Side-chain replacements in a nanobody modelled against a sugar ABC transporter ATPase from Aquimarina

The target, possibly a single domain of the ATPase, had the sequence: MSDTYISIVPTKIEKGKAAMLAEKFKSKLITDKIISKDCTPSENVASILVNNDDKFKSLENNKLEIVTNRKVFENGGNGLVEITCSKCDFDIIESNWMDAVEEWYYDSGKDDFRCPNCSNQTSITEYLFNPQWGFSELGFTFWNWPEFTEKFVSEIENLLGSKVGIVYGRI

The starting binder, a 114-residue nanobody, had the sequence: QVQLVESGGGLVQAEGSLRLSCLVSGDLGIFYILGWYRQAPGKQREFVARIFTTGRTNYADSVRGRFTISKDNSKKTLYLQMGSLQPEDTAVYYCRLESSLDYWGQGTQVTVSS

The predicted pose of the binder on its target:
């Protein structure tokens, strides 16, 4: 049996704010009855789902996992198709880009990657991963949940004060 | 599913050596960290060593120079070579996968007698 997940990952948060934003996020979802205090789906969960369906509530593995430590949010068994330079669209997937990801993970200050096509040098986190990845000290992983509405995602962006990435994974 | 199964624990005399193994099954994703953690009775679980997809390694200060983490991709096995063992190394040792996901093995007991 495979599990899937959807991670909501803010693209930029103020340093030192992950725990506060995590509590704000959790409190909002509890107040709206999207989740219970134990982070399982609650009575209003269908209202934020594209399929408007709450049958997944009966699954054993359906919790929200809140991550407040530095993490690379990637796609698991869904794979990675390309990583493109934000300036020139050159695909760097055949390069040593993973070394820069490790530098980001260690927070070494050395996570820049130079595009071999246009010489643009930016953090590896500024490259466009397809399917999308997330790089953050804050993330919200929803185990075996259906897809969220655009309205819900927008509400979360407003709540967190940041654009978010939506990372789809499978194990 | 990802599964992690430790083996190789046991009883060993001080200054002895052991090699722990962790058989990894399932899909690890693209960016992952495999590691060893340990927990002595009545204490919190603590980091021992980790190895990244690229082969980079990181060790706790208490084991640096005595323990070596390594990986055999063809056997899908993570290793911890433990040397110069002391009674303070006595603990249950756990294999861990970190990526988008967080998985733990069941643990294997290491007991170092003086």
């Amino acid at each position: 049996m495979s599990d899937t997940y959807i991670s909501i990952v803010p693209t930029k948060i103020e340093k030192g704010k992950a725990a506060m934003l995590a509590e704000k996020f959790k409190s909002k979802l509890i107040t709206d009855k999207i989740i219970s205090k134990d982070c399982t789906p609650s009575e209003n969960v269908a209202s934020i789902l594209v399929n408007n369906d709450d049958k997944f509530k009966s699954l054993e593995n359906n919790k929200l996992e809140i991550v407040t430590n530095r993490k690379v949010f990637e796609n698991g068994g869904n794979g990675l198709v390309e990583i493109t330079c934000s300036k020139c669209d050159f695909d760097i997937i055949e390069s040593n880009w993973m070394d820069a990801v490790e530098e980001w993970y260690y927070d070494s200050g050395k996570d820049d990657f130079r595009c071999p096509n246009c010489s643009n040098q930016t953090s590896i986190t500024e490259y466009l991963f397809n399917p999308q990845w997330g790089f953050s000290e804050l993330g919200f992983t929803f185990w075996n949940w259906p897809e969220f509405t655009e309205k819900f995602v927008s509400e979360i962006e407003n709540l967190l004060g940041s654009k978010v990435g939506i990372v789809y994974g499978r194990i | 599913q990802v599964q992690l199964v430790e083996s190789g624990g046991g009883l060993v005399q001080a200054e002895g050596s052991l090699r722990l193994s962790c058989l990894v099954s399932g899909d690890l994703g693209i960016f992952y960290i495999l590691g060893w953690y340990r927990q002595a009775p009545g204490k919190q679980r603590e980091f021992v060593a980790r190895i990244f997809t690229t082969g980079r390694t990181n060790y706790a200060d208490s084991v640096r120079g005595r323990f070596t983490i390594s990986k055999d991709n063809s056997k899908k096995t993570l290793y911890l070579q433990m040397g110069s063992l002391q009674p303070e190394d006595t603990a249950v040792y756990y294999c861990r996968l970190e990526s988008s996901l967080d998985y733990w093995g069941q643990g294997t007991q290491v007991t170092v007698s003086s």

The site comprised a helical stretch of the target from W97 to Y106, strand residues including Y5, V72, W143 and I171, and loop residues including E74, L80 and W133. At the start, the binder's CDR1 lay against E74 and the hydrophobic residues near it, CDR2 faced the helix around E102, and CDR3 reached the strands. Nanobody positions are numbered sequentially, not by an antibody scheme. All structures and effects were computed, and none was confirmed by experiment. Each mutant was made from, and compared with, the best design so far, termed the template.

The T53N/Y103T mutant, set against the template, was predicted to be an equivalent binder. In CDR2, T53 had made no steady contact, and asparagine only grazed the target's M98. In CDR3, threonine gave up the marginal contact of Y103 with the target's I171. Neither replacement was kept.

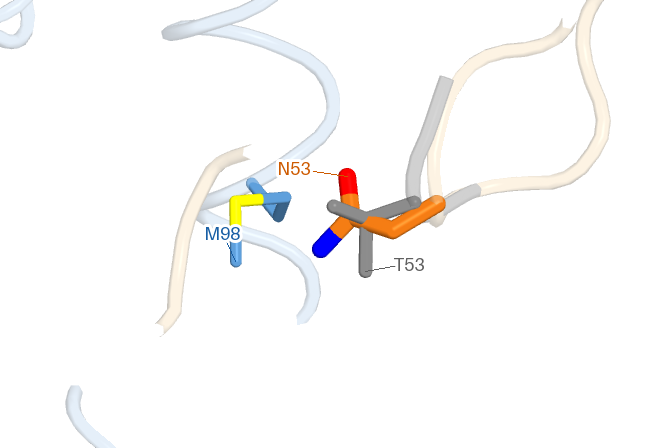
T53N beside the target's M98, with the old side chain in gray, the new one in orange and target residues in blue. Throughout, dashed lines are the polar contacts of just the one model drawn; the text counts only contacts that most of the models share.

The binder bearing G29A/R56M greatly underperformed the template in the prediction and was discarded. G29 in CDR1 had lain lightly against the target's E74 and G76, while R56 in CDR2 had formed salt bridges with E102 and E103, which methionine cannot do. The mutant could not be placed reliably on the target, and the loss could not be assigned to either replacement.

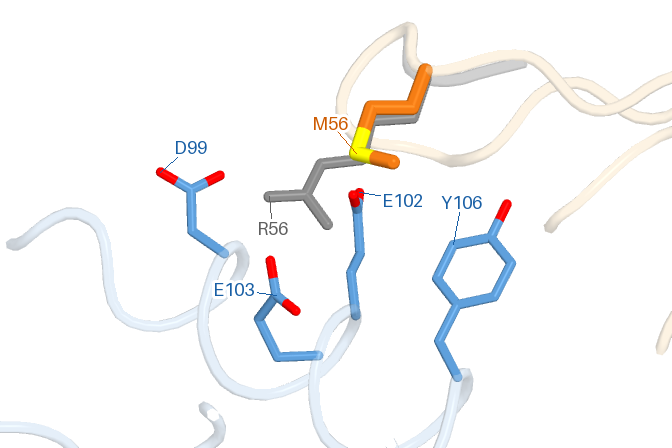
R56M, laid onto the earlier design's pose, with target residues D99, E102, E103 and Y106.

For I30->Y, the model indicated essentially no change from the template. This CDR1 position kept its backbone hydrogen bond to the target's E74 and its packing on L80 and W133, and the tyrosine hydrogen-bonded to the backbone of G79 and L80. The binder's F31, however, lost contact with W133. The gains and losses may have offset each other, and isoleucine stayed.

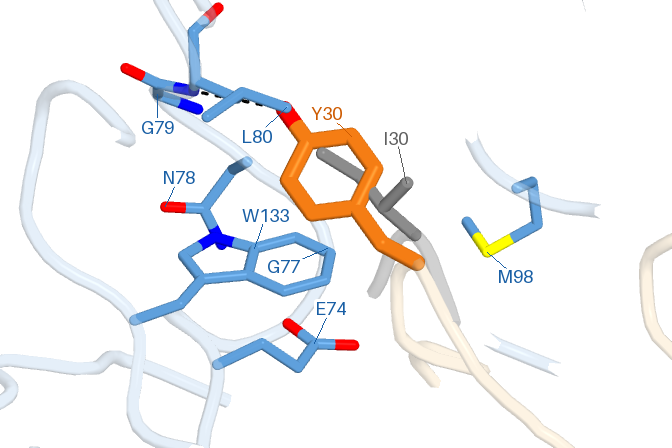
I30Y with target residues including E74, G79, L80 and W133.

The predicted consequence of T53I/S100N was strengthened binding. Isoleucine packed on the target's M98, a hydrophobic partner that neither threonine nor asparagine had engaged firmly. In CDR3, S100 had packed on the target's Y5 and hydrogen-bonded to the backbone of E74. Asparagine instead hydrogen-bonded to Y5, packed on E74 and bonded to K71 through its own backbone. Either replacement could have supplied the gain, and the mutant became the template.

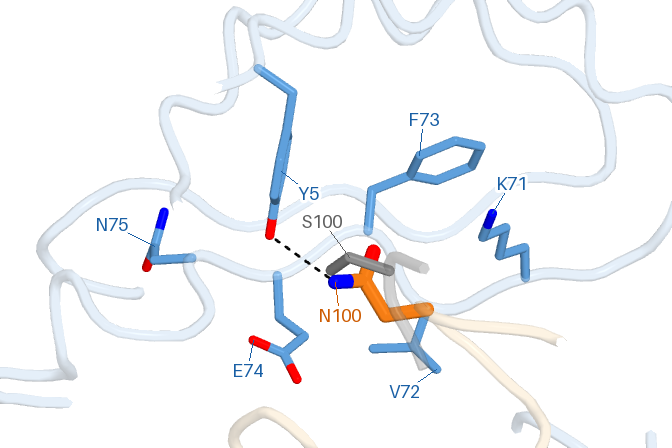
S100N with target residues including Y5, K71 and E74.

The S99->G mutant was expected to bind about as well as the template. Serine and glycine at this CDR3 position both merely brushed the target's K71, V72 and Y105, suggesting that the hydroxyl contributed little. Serine was retained.

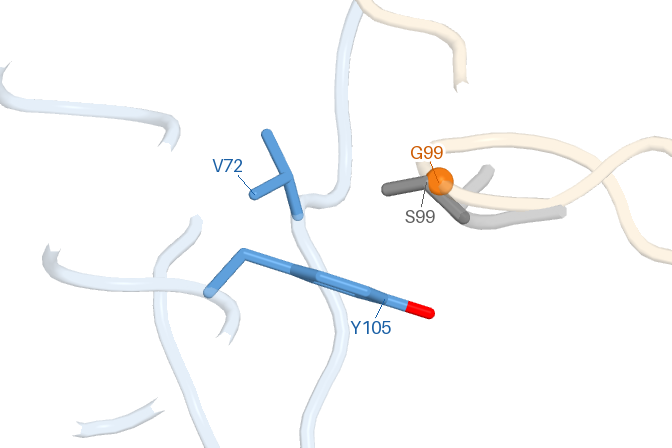
S99G with the target's V72 and Y105.

The binder carrying G29->Y fell far below the template in predicted binding and was set aside. Glycine's light contact with the target's E74 and G76 disappeared, tyrosine found no steady partner, and the nanobody adopted a different pose. Together with the alanine-containing mutant, this suggested that CDR1 needed either the small size of glycine or the backbone conformations it permits.

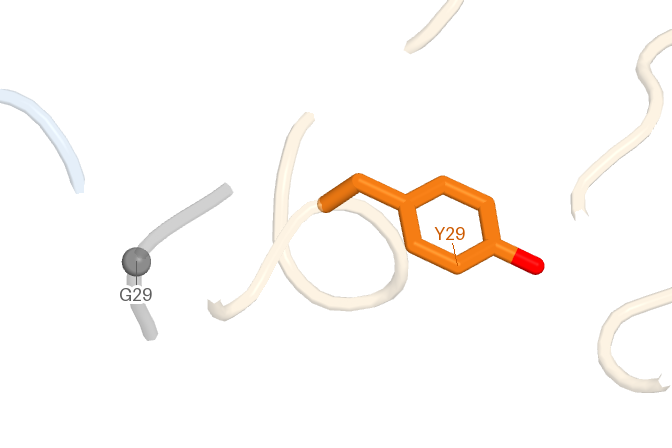
G29Y, with the old binder laid onto the new pose and no target residue close enough to be drawn.

With N58->M, computed binding was about level with the template. Methionine in CDR2 packed on the target's Y106, which asparagine had only skimmed, and the binder's R56 also came to rest on that ring. The binder's R50, however, lost its hydrogen bond and packing there. Y106 appeared simply to have exchanged partners, and the template stood.

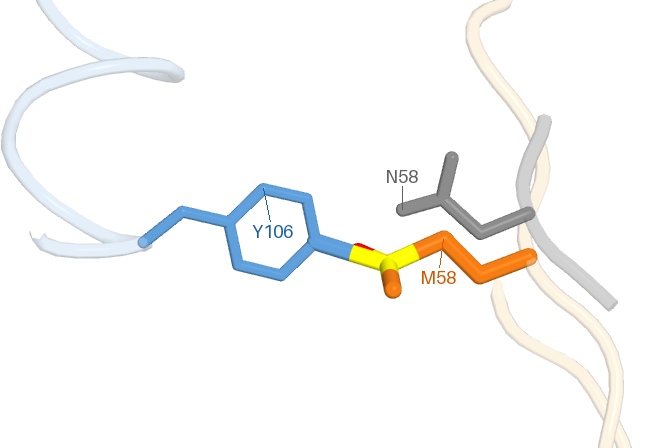
N58M beside the target's Y106.

The modelled effect of F52V/R56K was preserved binding. In CDR2, valine still packed on the target's E102 but lacked the contact of phenylalanine with Y106. Lysine kept the salt bridge to E102 and lost that to E103. The aromatic ring thus seemed dispensable, and a different cation adequate, although the pair was not adopted.

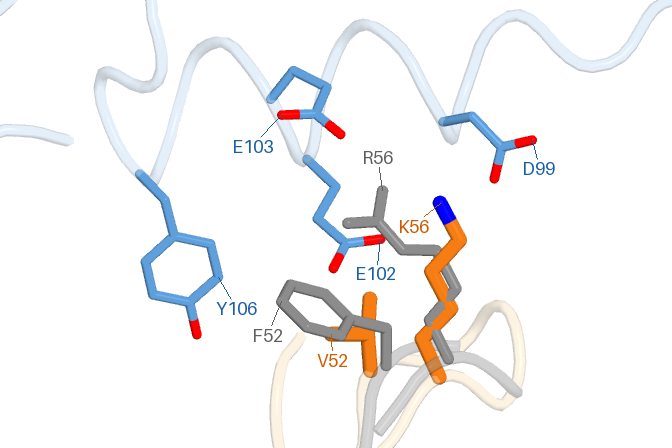
R56K and F52V with target residues D99, E102, E103 and Y106.

The G29Q/S99P mutant was predicted to be a much weaker binder than the template and was dropped. Both original residues had touched the target only lightly, and the mutant had no dependable pose from which to read new contacts. The result matched the other substitutions of G29, though proline may also have distorted the CDR3 backbone.

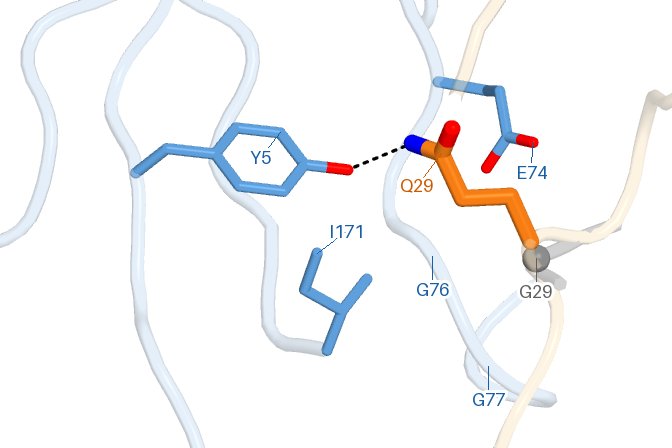
G29Q with target residues including E74, G76 and G77.

The binder bearing N100I/L101R outperformed the template in the model. Isoleucine gave up the hydrogen bond to the target's Y5 but packed on Y5, E74, W143 and I171, while keeping the backbone bond to K71. Arginine retained leucine's packing on I171, added W143 and hydrogen-bonded to the target's N61. This largely hydrophobic patch plausibly suited both a branched nonpolar residue and the aliphatic stem of arginine, though their shares were not separated. The mutant became the template.

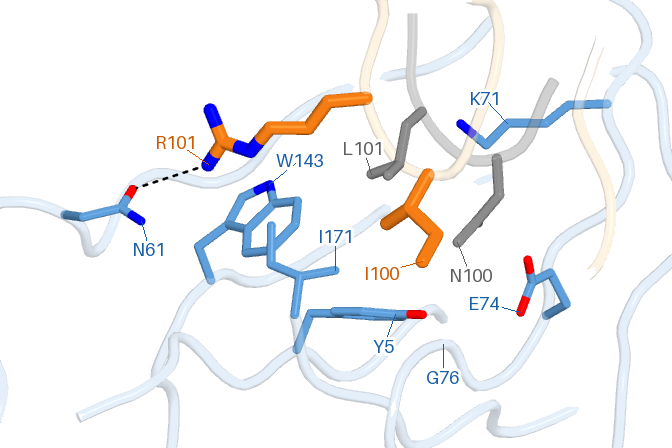
N100I and L101R with target residues including Y5, N61, W143 and I171.

For I30->M, the prediction showed no appreciable change. Methionine kept the backbone bond to the target's E74 and the packing on E74 and W133, and exchanged G79 for L80. As with tyrosine, the loop surface appeared to accept bulky side chains of different shapes. Isoleucine remained.

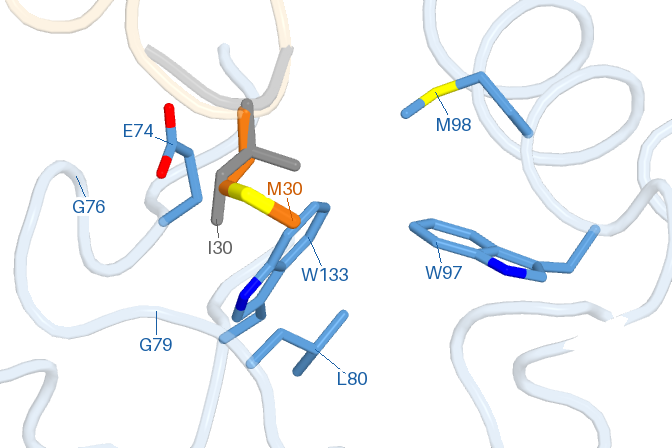
I30M with target residues including E74, G79, L80 and W133.

The computed consequence of R56L/N58W was weakened binding, and the pair was rejected. R56 had formed a salt bridge with the target's E103 and packed on Y106, whereas leucine only grazed E102. Tryptophan packed on Y106, as asparagine did in this template. In CDR1, I30 and F31 both lost their backbone bonds to the target's E74. Removing a cation from an acidic surface was a plausible cause, but the bulk of tryptophan could also have shifted the binder.

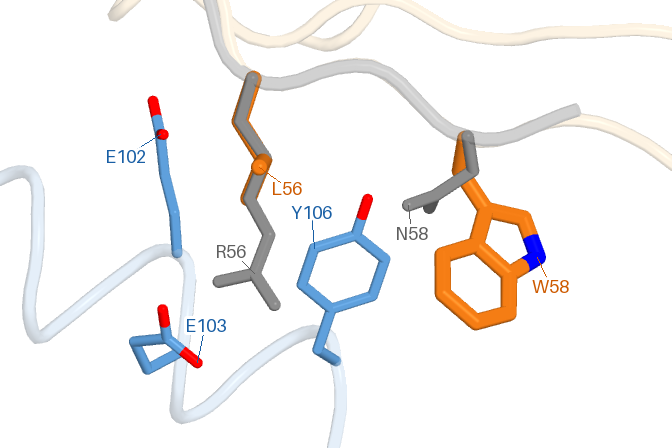
R56L and N58W with the target's E102, E103 and Y106.

The F52->S mutant was predicted to be a stronger binder than the template. Phenylalanine had packed on the target's E102 and Y105, whereas serine hydrogen-bonded to E102. The binder's R50 took over from N58 in packing on Y106, and its R101 gained a salt bridge with the target's D3. Since valine, tested alongside R56->K, had brought no gain, a hydroxyl facing the carboxylate probably mattered more than smaller size alone. This mutant became the template.

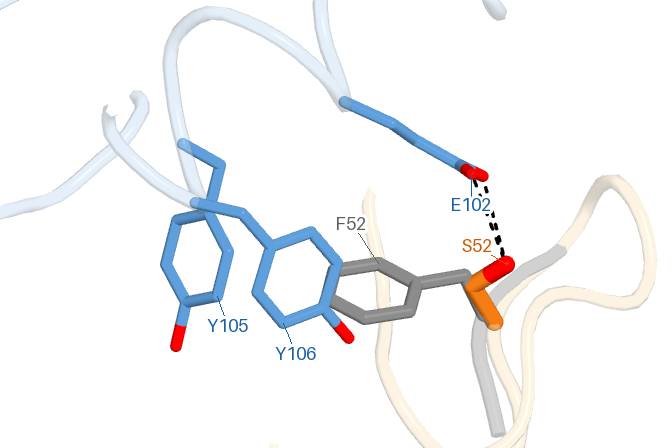
F52S with the target's E102, Y105 and Y106.

The binder carrying F31->M fell well short of the template, with a large loss of predicted binding. In CDR1, phenylalanine had packed among the target's V72, M98, V101 and Y105. Methionine kept M98, V101 and the backbone bond to E74 and reached W133, but lost V72 and Y105, while the neighbouring I30 also lost packing. A flexible chain apparently could not fill this hydrophobic pocket as the rigid ring did, and F31 was retained.

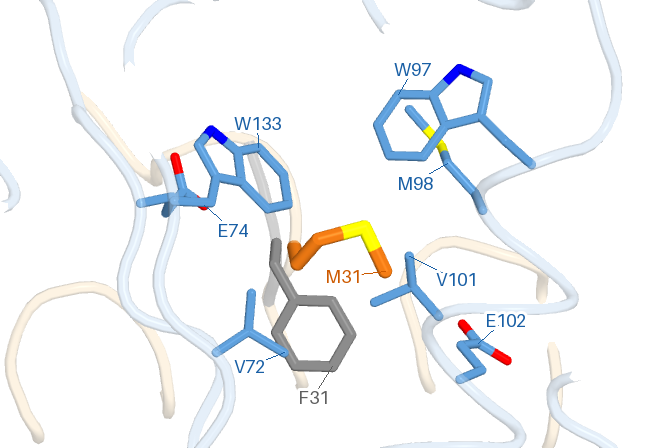
F31M with target residues including V72, M98, V101 and W133.

With T54I/N58I, the model indicated a regression from the template, and neither replacement was kept. At position 54 in CDR2, isoleucine preserved the packing on the target's M98, D99 and E102 and the backbone bond to E102, but lost the side-chain hydrogen bond to that glutamate. I58 packed on Y106, while the binder's R50 lost contact with it. A similar exchange had been neutral with N58->M, so the missing hydroxyl was the likelier cause, although it was not tested alone.

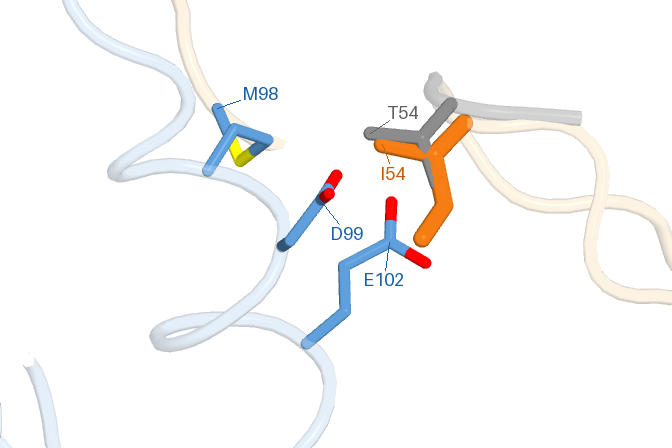
T54I with the target's M98, D99 and E102.

The best design overall carried F52S/T53I/S100I/L101R relative to the start. It was predicted to bind far better than the starting nanobody, with a confidently modelled interface, and had the sequence: QVQLVESGGGLVQAEGSLRLSCLVSGDLGIFYILGWYRQAPGKQREFVARISITGRTNYADSVRGRFTISKDNSKKTLYLQMGSLQPEDTAVYYCRLESIRDYWGQGTQVTVSS

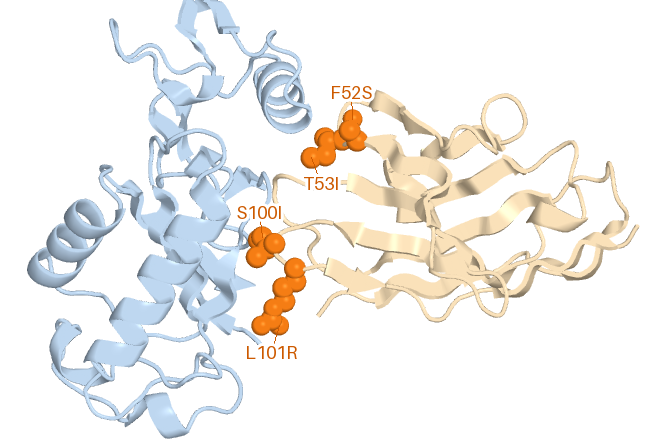
The whole final complex, with the target in pale blue, the binder in pale orange and the side chains that differ from the start as orange spheres.

Taken together, the predictions favored a binder whose CDR1 kept glycine at 29, an aromatic ring at 31 for the target's V72, M98, V101 and Y105, and backbone bonds from 30 and 31 to E74. In CDR2, they favored hydroxyls at 52 and 54 directed at the target's E102, a hydrophobic residue at 53 against M98, and a cation at 56 near the helix glutamates. In CDR3, they favored isoleucine at 100 on the target's Y5, W143 and I171, with arginine at 101 lying along that patch toward D3. The preferences at 53, 54, 56, 100 and 101 rested on paired replacements and were less certain. Other bulky residues at 30 and extra hydrophobic bulk at 58 offered no predicted gain. The changes to avoid were a side chain at 29, loss of the ring at 31 and, more tentatively, nonpolar residues at 54 or 56 facing the acidic helix.